The starting design is a 124-residue nanobody that sits against the amidase domain of Drosophila melanogaster peptidoglycan-recognition protein LE, on a surface made mostly of loops. Every structure and every effect on binding described here is computed, not measured.

Target sequence: PVKYVVILHTATESSEKRAINVRLIRDMQCFHIESRGWNDIAYNFLVGCDGNIYEGRGWKTVGAHTLGYNRISLGISFIGCFMKELPTADALNMCRNLLARGVEDGHISTDYRLICHCQCNSTESPG

Starting nanobody: DVQLVESGGGLVQPGGSLRLSCAASGRPLSRYNNGWFRQAPGKEREFIGAIVWIDDGPYYAVSEKGRFTISRDNSKNTLYLQMNSLRPEDTAVYYCAAQSPIPADESADYWDYWGQGTLVTVSS

A model of the two together, with the target as the first chain:
């Protein structure tokens, strides 16, 4: 079981509509695989403001989200940019449910620690 | 964009020490993961370690045996690699690199900004 859970943002738009969240995830996955040549979308799971959990790499495949933590953590990314505001209550509740399920099924250590990886898009400071 | 320039490579005897520097310009190193790689002749680039954005601490490849130390001086915008107890097997071109904090991994594919490399030769 992993000892850490890293909470991330996709730095995309957010939506309470499932169809939009599905499109955003497909676009991210395509970018990661086709444009960057990576194995899959970088995150283990994604959480939409529609209250749905979306599987990225899943429970058993190492993510590519956070240097130094990928092998010892689960990367859970909220779909959106949440530097100054929280995801919806539904999204937060579903994330809590996902973590509880992960602990119950033995994927996440009972004494796990949360790490917030607060990344927003870089449009304010393009390099 | 961040620009990276390595220095400090050269010829060193086995058992010796060498300190590599990576001067950054354009943007602060603290906005990235900052890493060192090396490439020996005929081999793929090998991750050595990094100063990671999320906790500003060092992270070393599983294969690293404790002879190398990575540090960063934010006031000089410079990353360092201290190499001790050098062996002929350490002969390689050493690269400084930077990647956005997310998504991020130690695989070279995830690193977008690279220096030109500095050659380290360990030979008697």
């Amino acid at each position: 079981p992993v000892k850490y859970v890293v909470i991330l943002h996709t730095a995309t738009e957010s939506s309470e509509k499932r169809a939009i969240n599905v499109r955003l995830i497909r676009d991210m996955q395509c970018f990661h695989i086709e444009s960057r040549g990576w194995n899959d979308i970088a995150y283990n799971f994604l959480v939409g403001c529609d209250g749905n959990i979306y599987e990225g790499r899943g429970w058993k495949t190492v993510g590519a989200h956070t240097l130094g933590y990928n092998r010892i953590s689960l990367g859970i990314s909220f779909i959106g940019c949440f530097m100054k505001e929280l995801p919806t209550a539904d999204a937060l509740n579903m994330c809590r449910n996902l973590l509880a399920r992960g602990v119950e099924d033995g994927h996440i250590s009972t004494d796990y620690r949360l790490i917030c990886h607060c990344q927003c898009n870089s449009t304010e400071s393009p390099g | 964009d961040v620009q990276l320039v390595e220095s400090g490579g050269g010829l060193v005897q086995p058992g010796g020490s060498l300190r590599l520097s990576c001067a950054a310009s354009g943007r602060p190193l603290s906005r990235y993961n900052n890493g060192w790689f090396r490439q020996a002749p005929g081999k793929e680039r090998e991750f050595i370690g990094a100063i990671v954005w999320i906790d500003d601490g060092p992270y070393y490849a599983v294969s690293e045996k404790g002879r190398f130390t990575i540090s960063r001086d934010n006031s000089k915008n410079t990353l360092y690699l201290q190499m001790n107890s050098l062996r002929p097997e350490d002969t390689a071109v050493y690269y400084c690199a930077a990647q956005s904090p997310i998504p991020a991994d130690e695989s070279a594919d995830y690193w977008d900004y690279w220096g030109q490399g500095t050659l380290v030769t360990v030979s008697s």

Residues are numbered sequentially along each chain, not by an antibody scheme. Of the nanobody's three binding loops, CDR3 makes the broadest contact. Its Ala104 forms backbone-to-backbone hydrogen bonds with target Ala64 and His65, its Pro103 and Tyr110 rest against target Trp38, and its Glu106 and Asp112 form salt bridges with target Arg71 and Arg36, respectively. Binder Asn33, Val52, Tyr59 and Trp111 gather around target Leu67, while the tip of CDR2 reaches target His117.

## Variant 1: positions 103 and 104

The swaps are Pro103→Phe + Ala104→Ser, both in CDR3. The proline lies against target Trp38 and Ala42, and the alanine pairs with the target backbone.

This variant is predicted to bind more weakly than the starting design, which remains the current lead. Phe103 reaches further, to target His32 and Tyr43, but Ser104 trades the backbone bond to target His65 for one to Leu67, and binder Ile102 loses its contacts. The added bulk may displace the loop, though neither swap can be blamed alone.

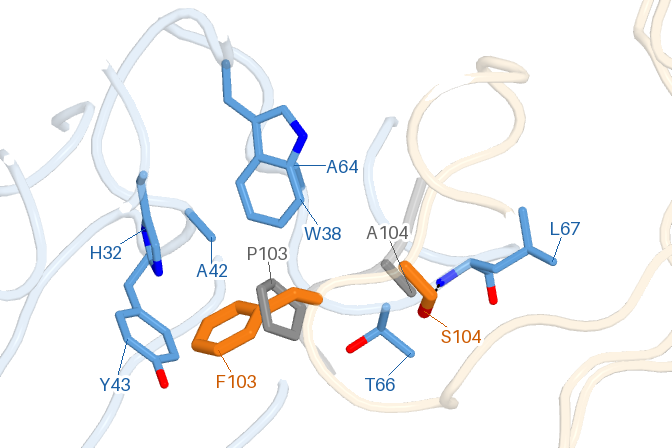
Pro103→Phe + Ala104→Ser near target His32, Trp38, Ala64 and Leu67, with old side chains gray, new ones orange and target residues blue. The close-ups each come from a single predicted structure, whose polar contacts are dashed; some don't hold up in repeat predictions, and the text doesn't count them.

## Variant 2: positions 27 and 54

Arg27→Met + Ile54→Gln changes a CDR1 residue with no lasting target contact and a CDR2 residue nestled among target Thr66, Tyr69, Ile115 and His117.

The modelled interface deteriorates, and both swaps are dropped. Gln54 hydrogen-bonds to target His117 and Gln119 but leaves Thr66, Tyr69 and Ile115. Polar bonds, which compete with water, probably fail to repay the lost nonpolar packing, although a contribution from Met27 cannot be excluded.

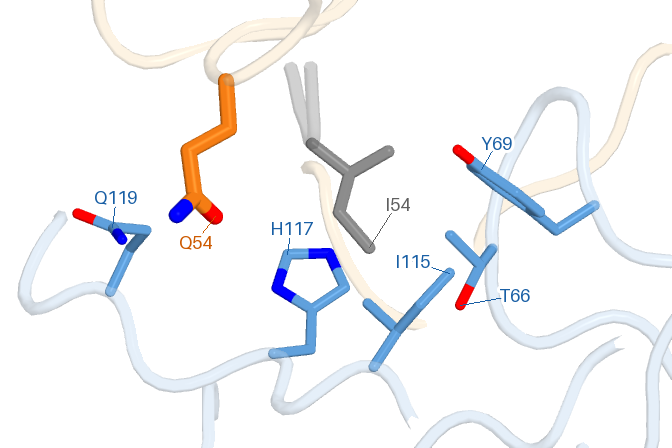
Ile54→Gln among target Thr66, Tyr69, Ile115, His117 and Gln119.

## Variant 3: positions 56 and 102

In Asp56→Gly + Ile102→Arg, the aspartate has no regular partner on the target, while the isoleucine touches target Leu8 and His117.

The pair is far inferior by the score and is discarded. No reliable bound arrangement emerges, so there are no new contacts to interpret. A long, charged arginine may be hard to accommodate here, and glycine may also loosen CDR2.

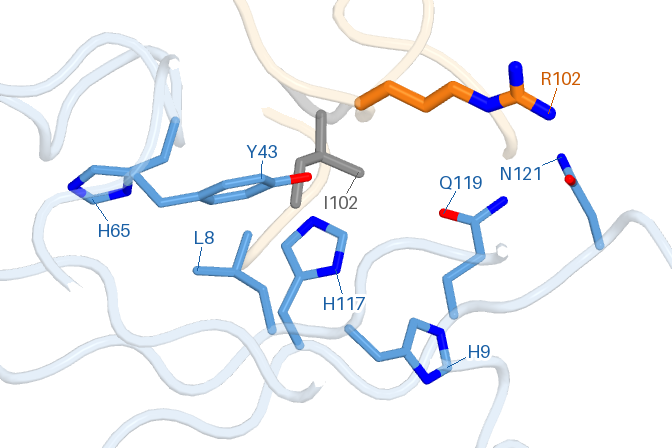
Ile102→Arg near target Leu8, Tyr43, His65 and His117.

## Variant 4: position 58

Pro58→Thr replaces a CDR2 residue that makes no sustained contact with the target.

The swap is predicted to be harmless but offers no advantage, and it is not kept. Thr58 likewise stays clear of the target. Elsewhere, binder Trp53 and Ile102 leave target His117 while Trp53 finds target Asn121 and Thr123, so gains and losses may roughly cancel.

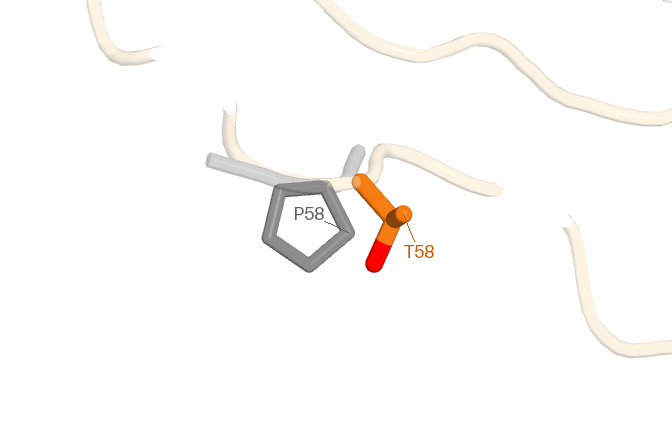
Pro58→Thr, with no target residue near enough to be drawn.

## Variant 5: position 101

Pro101→Tyr alters a CDR3 residue whose backbone hydrogen-bonds to target His117.

The result is expected to be a slightly weaker binder, so proline stays. Tyr101 lies against target His117, Ser125 and Pro126, and binder Arg31 gains a salt bridge to target Glu124. However, the backbone bond disappears, as does the contact of binder Tyr59 with target Leu67. Proline's rigidity may be worth a little more than the added contacts.

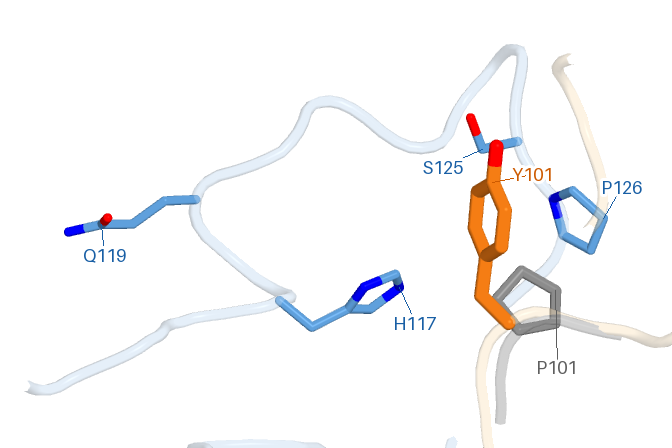
Pro101→Tyr beside target His117, Ser125 and Pro126.

## Variant 6: positions 102 and 105

Ile102→Tyr + Asp105→Met replaces the isoleucine next to target Leu8 and His117, along with an aspartate that touches target Ala64 and hydrogen-bonds to Asn70.

Together the swaps are predicted to be very harmful, and neither is retained. The nanobody can no longer be placed with confidence. Crowding by the tyrosine ring and loss of the aspartate's hydrogen bond are both plausible causes.

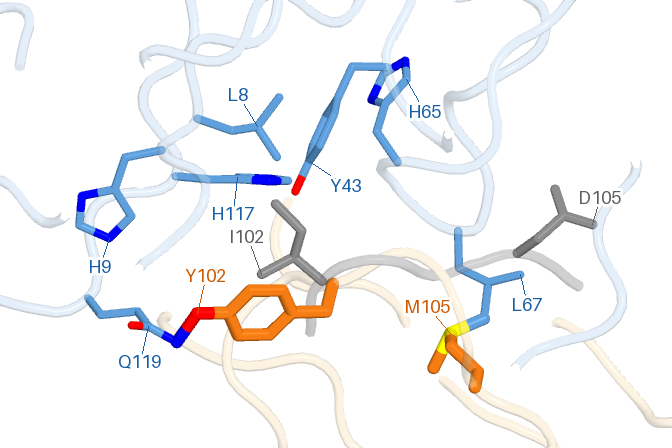
Ile102→Tyr + Asp105→Met near target Leu8, His65, Leu67 and His117.

## Variant 7: position 53

Trp53→Phe puts a smaller aromatic ring at a CDR2 position that leans on target His117.

The modelled interface improves slightly, and this variant becomes the current lead. Phe53 keeps the His117 contact and adds one with target Gln119. The smaller ring may settle more easily against this target loop.

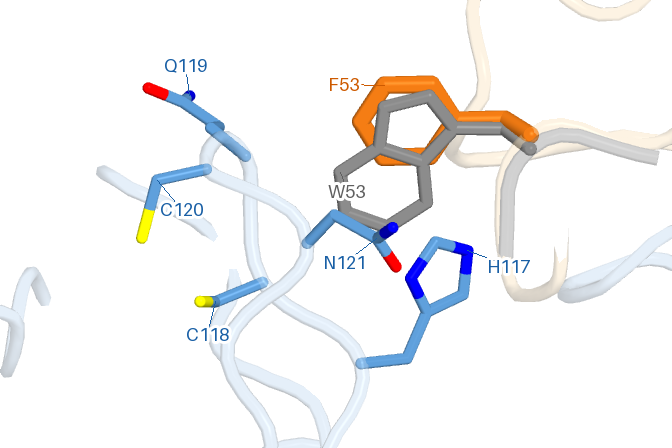
Trp53→Phe beside the target segment from His117 to Asn121.

## Variant 8: position 103

Pro103→Ile changes the residue resting on target Trp38 and Ala42, this time on its own.

The variant is expected to be a weaker binder than the current lead and is set aside. Ile103 retains those partners and adds target His32, but binder Phe53 and Ile102 both lose target His117, and Ile102 also leaves Leu8. Much as in the Phe103 variant, a local gain comes with losses next door, suggesting that proline holds CDR3 in a shape that fits.

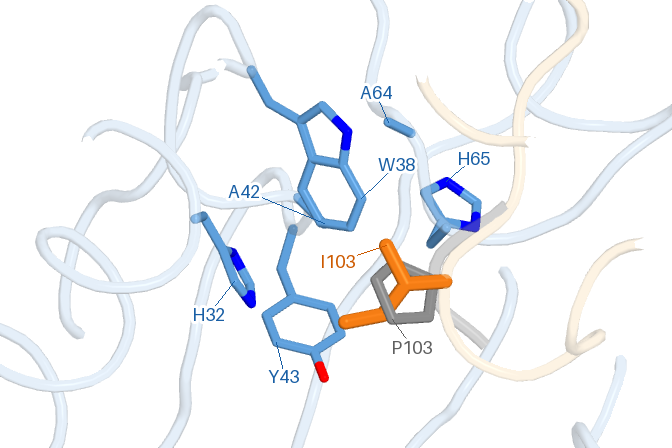
Pro103→Ile near target His32, Trp38 and Ala42.

## Variant 9: positions 53 and 110

Phe53→His + Tyr110→Phe alters two aromatic residues. Phe53 touches target His117 and Gln119, while Tyr110 lies on target Trp38 and Ala64 and hydrogen-bonds to target Arg57.

This design is predicted to bind more tightly and takes over as the current lead. Phe110 preserves the packing without the hydrogen bond, His53 only grazes His117, and binder Pro101 loses its backbone bond to that residue. Since contacts are only lost, they do not explain the gain, and this variant alone cannot assign it to either swap.

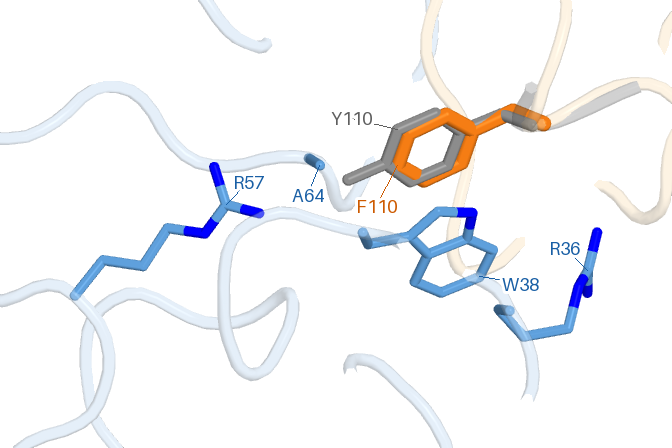
Tyr110→Phe among target Arg36, Trp38, Arg57 and Ala64.

## Variant 10: position 104

Ala104→Gly removes the methyl group from the residue whose backbone bonds to target Ala64, His65 and Asn70.

The variant is about level with the current lead by the score, and alanine is retained. Gly104 keeps those bonds and adds backbone bonds to target Thr66 and Leu67. It may approach more closely, with the benefit offset by the cost of ordering a more flexible loop.

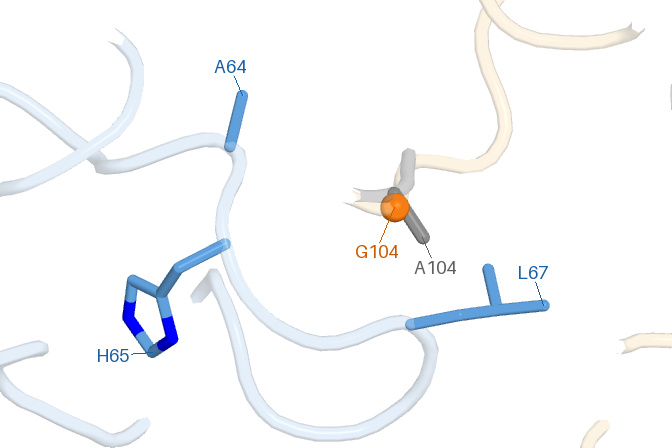
Ala104→Gly against target Ala64, His65 and Leu67.

## Variant 11: position 110

Phe110→Tyr restores the hydroxyl on the ring that contacts target Trp38 and Ala64, leaving binder His53 in place.

The swap is predicted to be harmful, so Phe110 stays. The hydrogen bond to target Arg57 returns, yet it apparently does not repay the cost of drawing a hydroxyl out of water. This comparison isolates position 110 and suggests that phenylalanine contributes to the gain in variant 9.

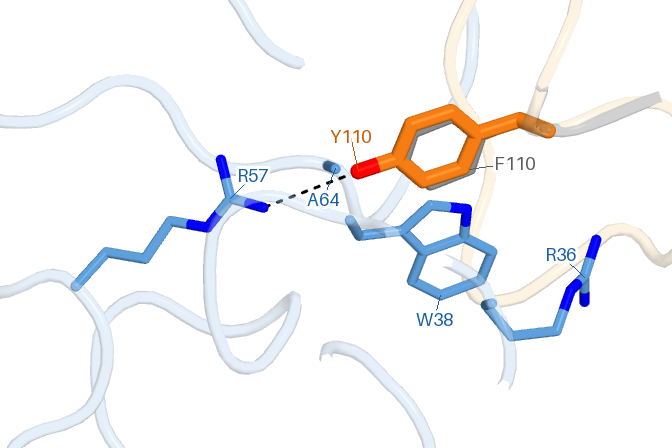
Phe110→Tyr among target Arg36, Trp38, Arg57 and Ala64.

## Variant 12: positions 54 and 102

Ile54→Ser + Ile102→Arg replaces two isoleucines that meet target His117. The first also contacts target Thr66, Tyr69 and Ile115, and the second target Leu8.

A far weaker binder is expected, and the current lead stands. The modelled complex is too uncertain to yield contacts. Arg102 again accompanies a large setback, but again with a second swap, and serine at 54 would probably give up much of the isoleucine's packing.

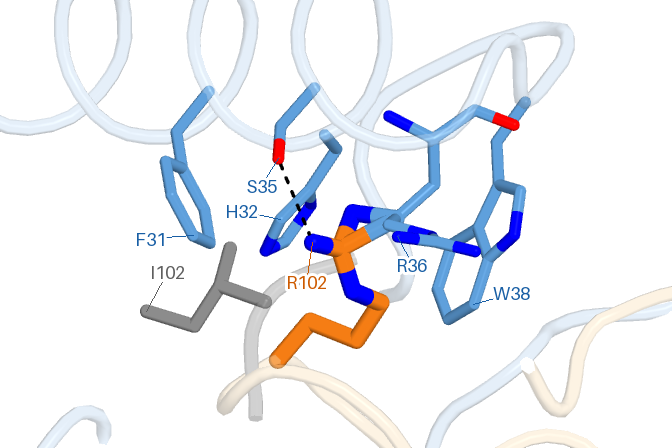
Ile102→Arg, with the old binder laid onto the new pose, near target Phe31, His32, Arg36 and Trp38.

## Variant 13: position 55

Asp55→Val makes a CDR2 residue nonpolar. In the current lead, the aspartate only brushes target Tyr69.

The variant is inferior by the score and is not carried forward. Val55 does settle against Tyr69, but binder Ile54 loses its own contact with that ring, and binder Asp109 loses a backbone bond to target Trp38. Valine seems to take over its neighbor's contact instead of adding to it.

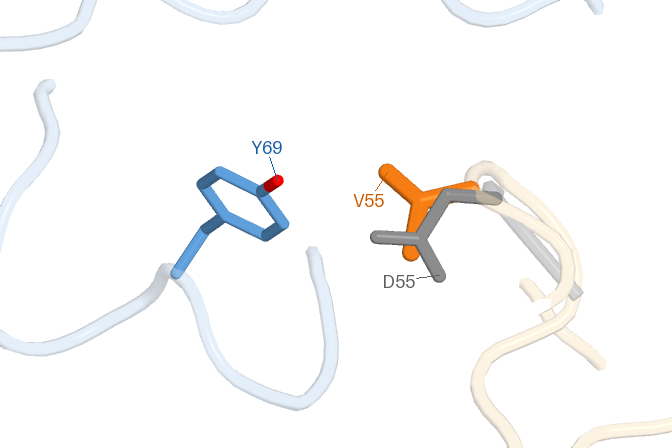
Asp55→Val beside target Tyr69.

## Variant 14: positions 52 and 110

Val52→Asn + Phe110→Leu acts on two nonpolar patches: the valine touches target Leu67, and the phenylalanine target Trp38 and Ala64.

The design is predicted to bind far more weakly, and both swaps are abandoned. No dependable binding geometry is found. A polar amide may suit Leu67 poorly, and leucine lacks a flat ring to set against Trp38, but the two effects cannot be separated.

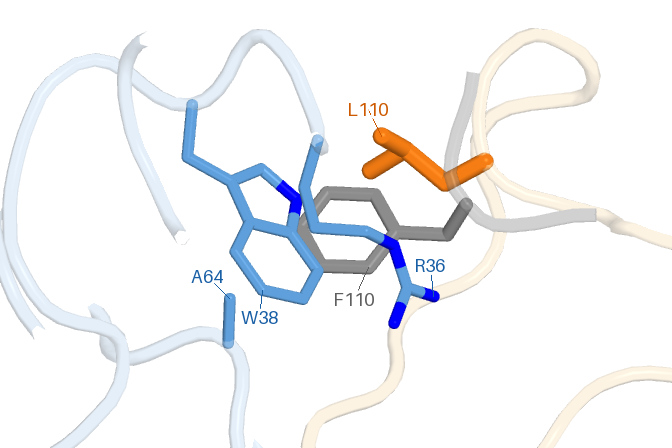
Phe110→Leu near target Arg36, Trp38 and Ala64.

## Variant 15: position 104

Ala104→Asp introduces a charged side chain where the binder's backbone pairs with target Ala64 and His65.

The modelled interface deteriorates sharply, so alanine remains. With no trustworthy placement of the nanobody, the reason can only be inferred: closely paired backbones probably leave little room or water for a carboxylate. That fits the tolerance of glycine and the setback of the variant containing serine.

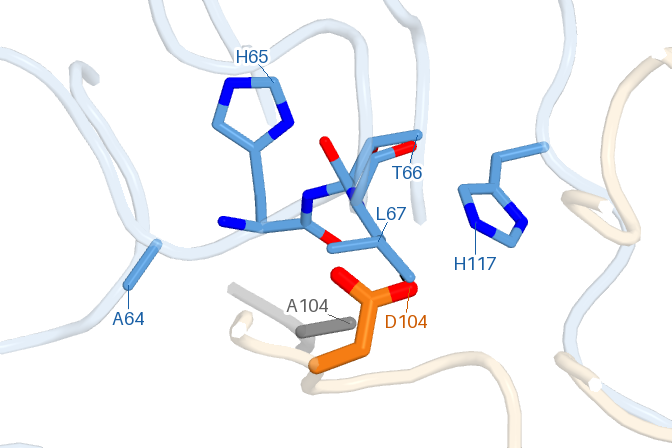
Ala104→Asp near target Ala64, His65, Thr66 and Leu67.

## Variant 16: position 52

Val52→Trp enlarges one of the side chains surrounding target Leu67.

Weaker binding is predicted, and valine is kept. Trp52 contacts target Leu67 and Tyr69 and hydrogen-bonds to the Leu67 backbone. Meanwhile binder Ile54 loses target Tyr69 and His117, and binder Tyr59 loses Leu67. The large indole appears to push its neighbors off their partners.

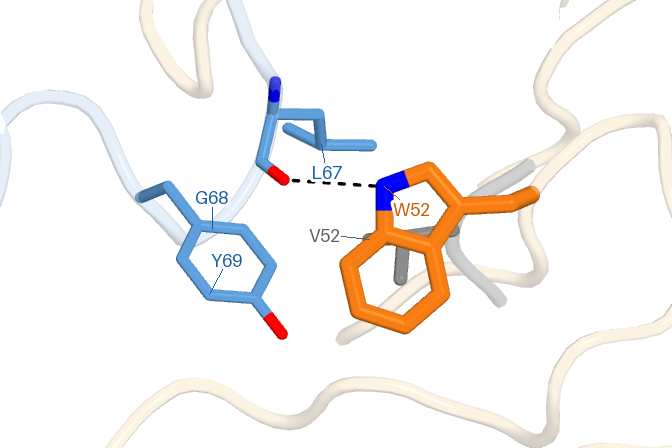
Val52→Trp beside target Leu67, Gly68 and Tyr69.

## Variant 17: position 102

Ile102→Ser places a small polar residue where isoleucine touches target Leu8 and His117.

The swap is predicted to be helpful and joins the current lead. Ser102 gives up Leu8, keeps His117 and hydrogen-bonds to the backbone of target His65, while binder Pro101 regains its backbone bond to His117. The site seems to reward a compact hydrogen-bonding group, consistent with the poor showing of variants carrying arginine or tyrosine here.

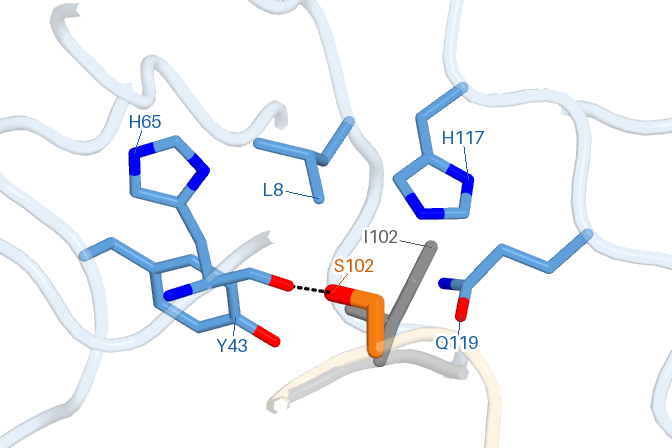
Ile102→Ser near target Leu8, Tyr43, His65 and His117.

## What the target wants from a binder

The best design overall carries Trp53→His + Ile102→Ser + Tyr110→Phe. It is far superior to the starting design by the score, although its predicted interface is only moderately certain.

Final nanobody: DVQLVESGGGLVQPGGSLRLSCAASGRPLSRYNNGWFRQAPGKEREFIGAIVHIDDGPYYAVSEKGRFTISRDNSKNTLYLQMNSLRPEDTAVYYCAAQSPSPADESADFWDYWGQGTLVTVSS

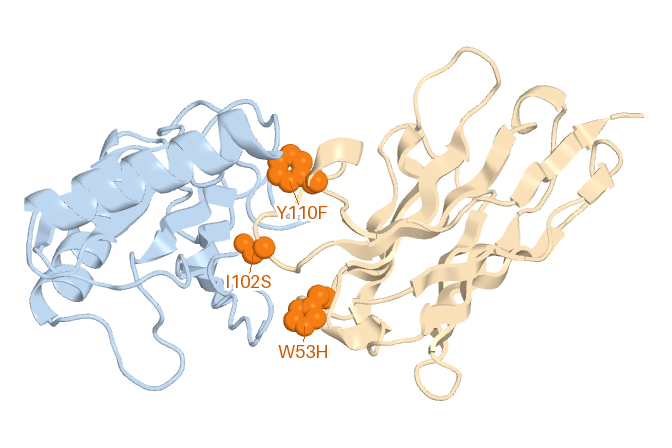
The whole final complex, with the target pale blue, the binder pale orange and the side chains that differ from the start as orange spheres.

The predictions favor a CDR3 that lies close along the target backbone at Ala64 and His65. On the binder, that means alanine or glycine at 104, a small hydrogen-bonding serine at 102, and prolines at 101 and 103, which probably shape the loop. Binder Asp105, Asp109 and Asp112 supply polar links to target Asn70, Trp38 and Arg36.

Around this core, they favor nonpolar side chains of fitting size: phenylalanine at 110 against target Trp38, valine at 52 against target Leu67, and isoleucine at 54 between target Tyr69 and Ile115. Binder Asn33, Tyr59 and Trp111 also surround Leu67 but are untested. Position 53 accepts smaller rings, and 58 tolerates threonine.

The predictions argue against aspartate at 104, tryptophan at 52, valine at 55 and tyrosine at 110. Bulky residues at 102 and polar ones at 52 or 54 also look unfavorable, though only on the evidence of paired swaps. On this surface, a new contact tends not to help when it costs neighboring residues theirs.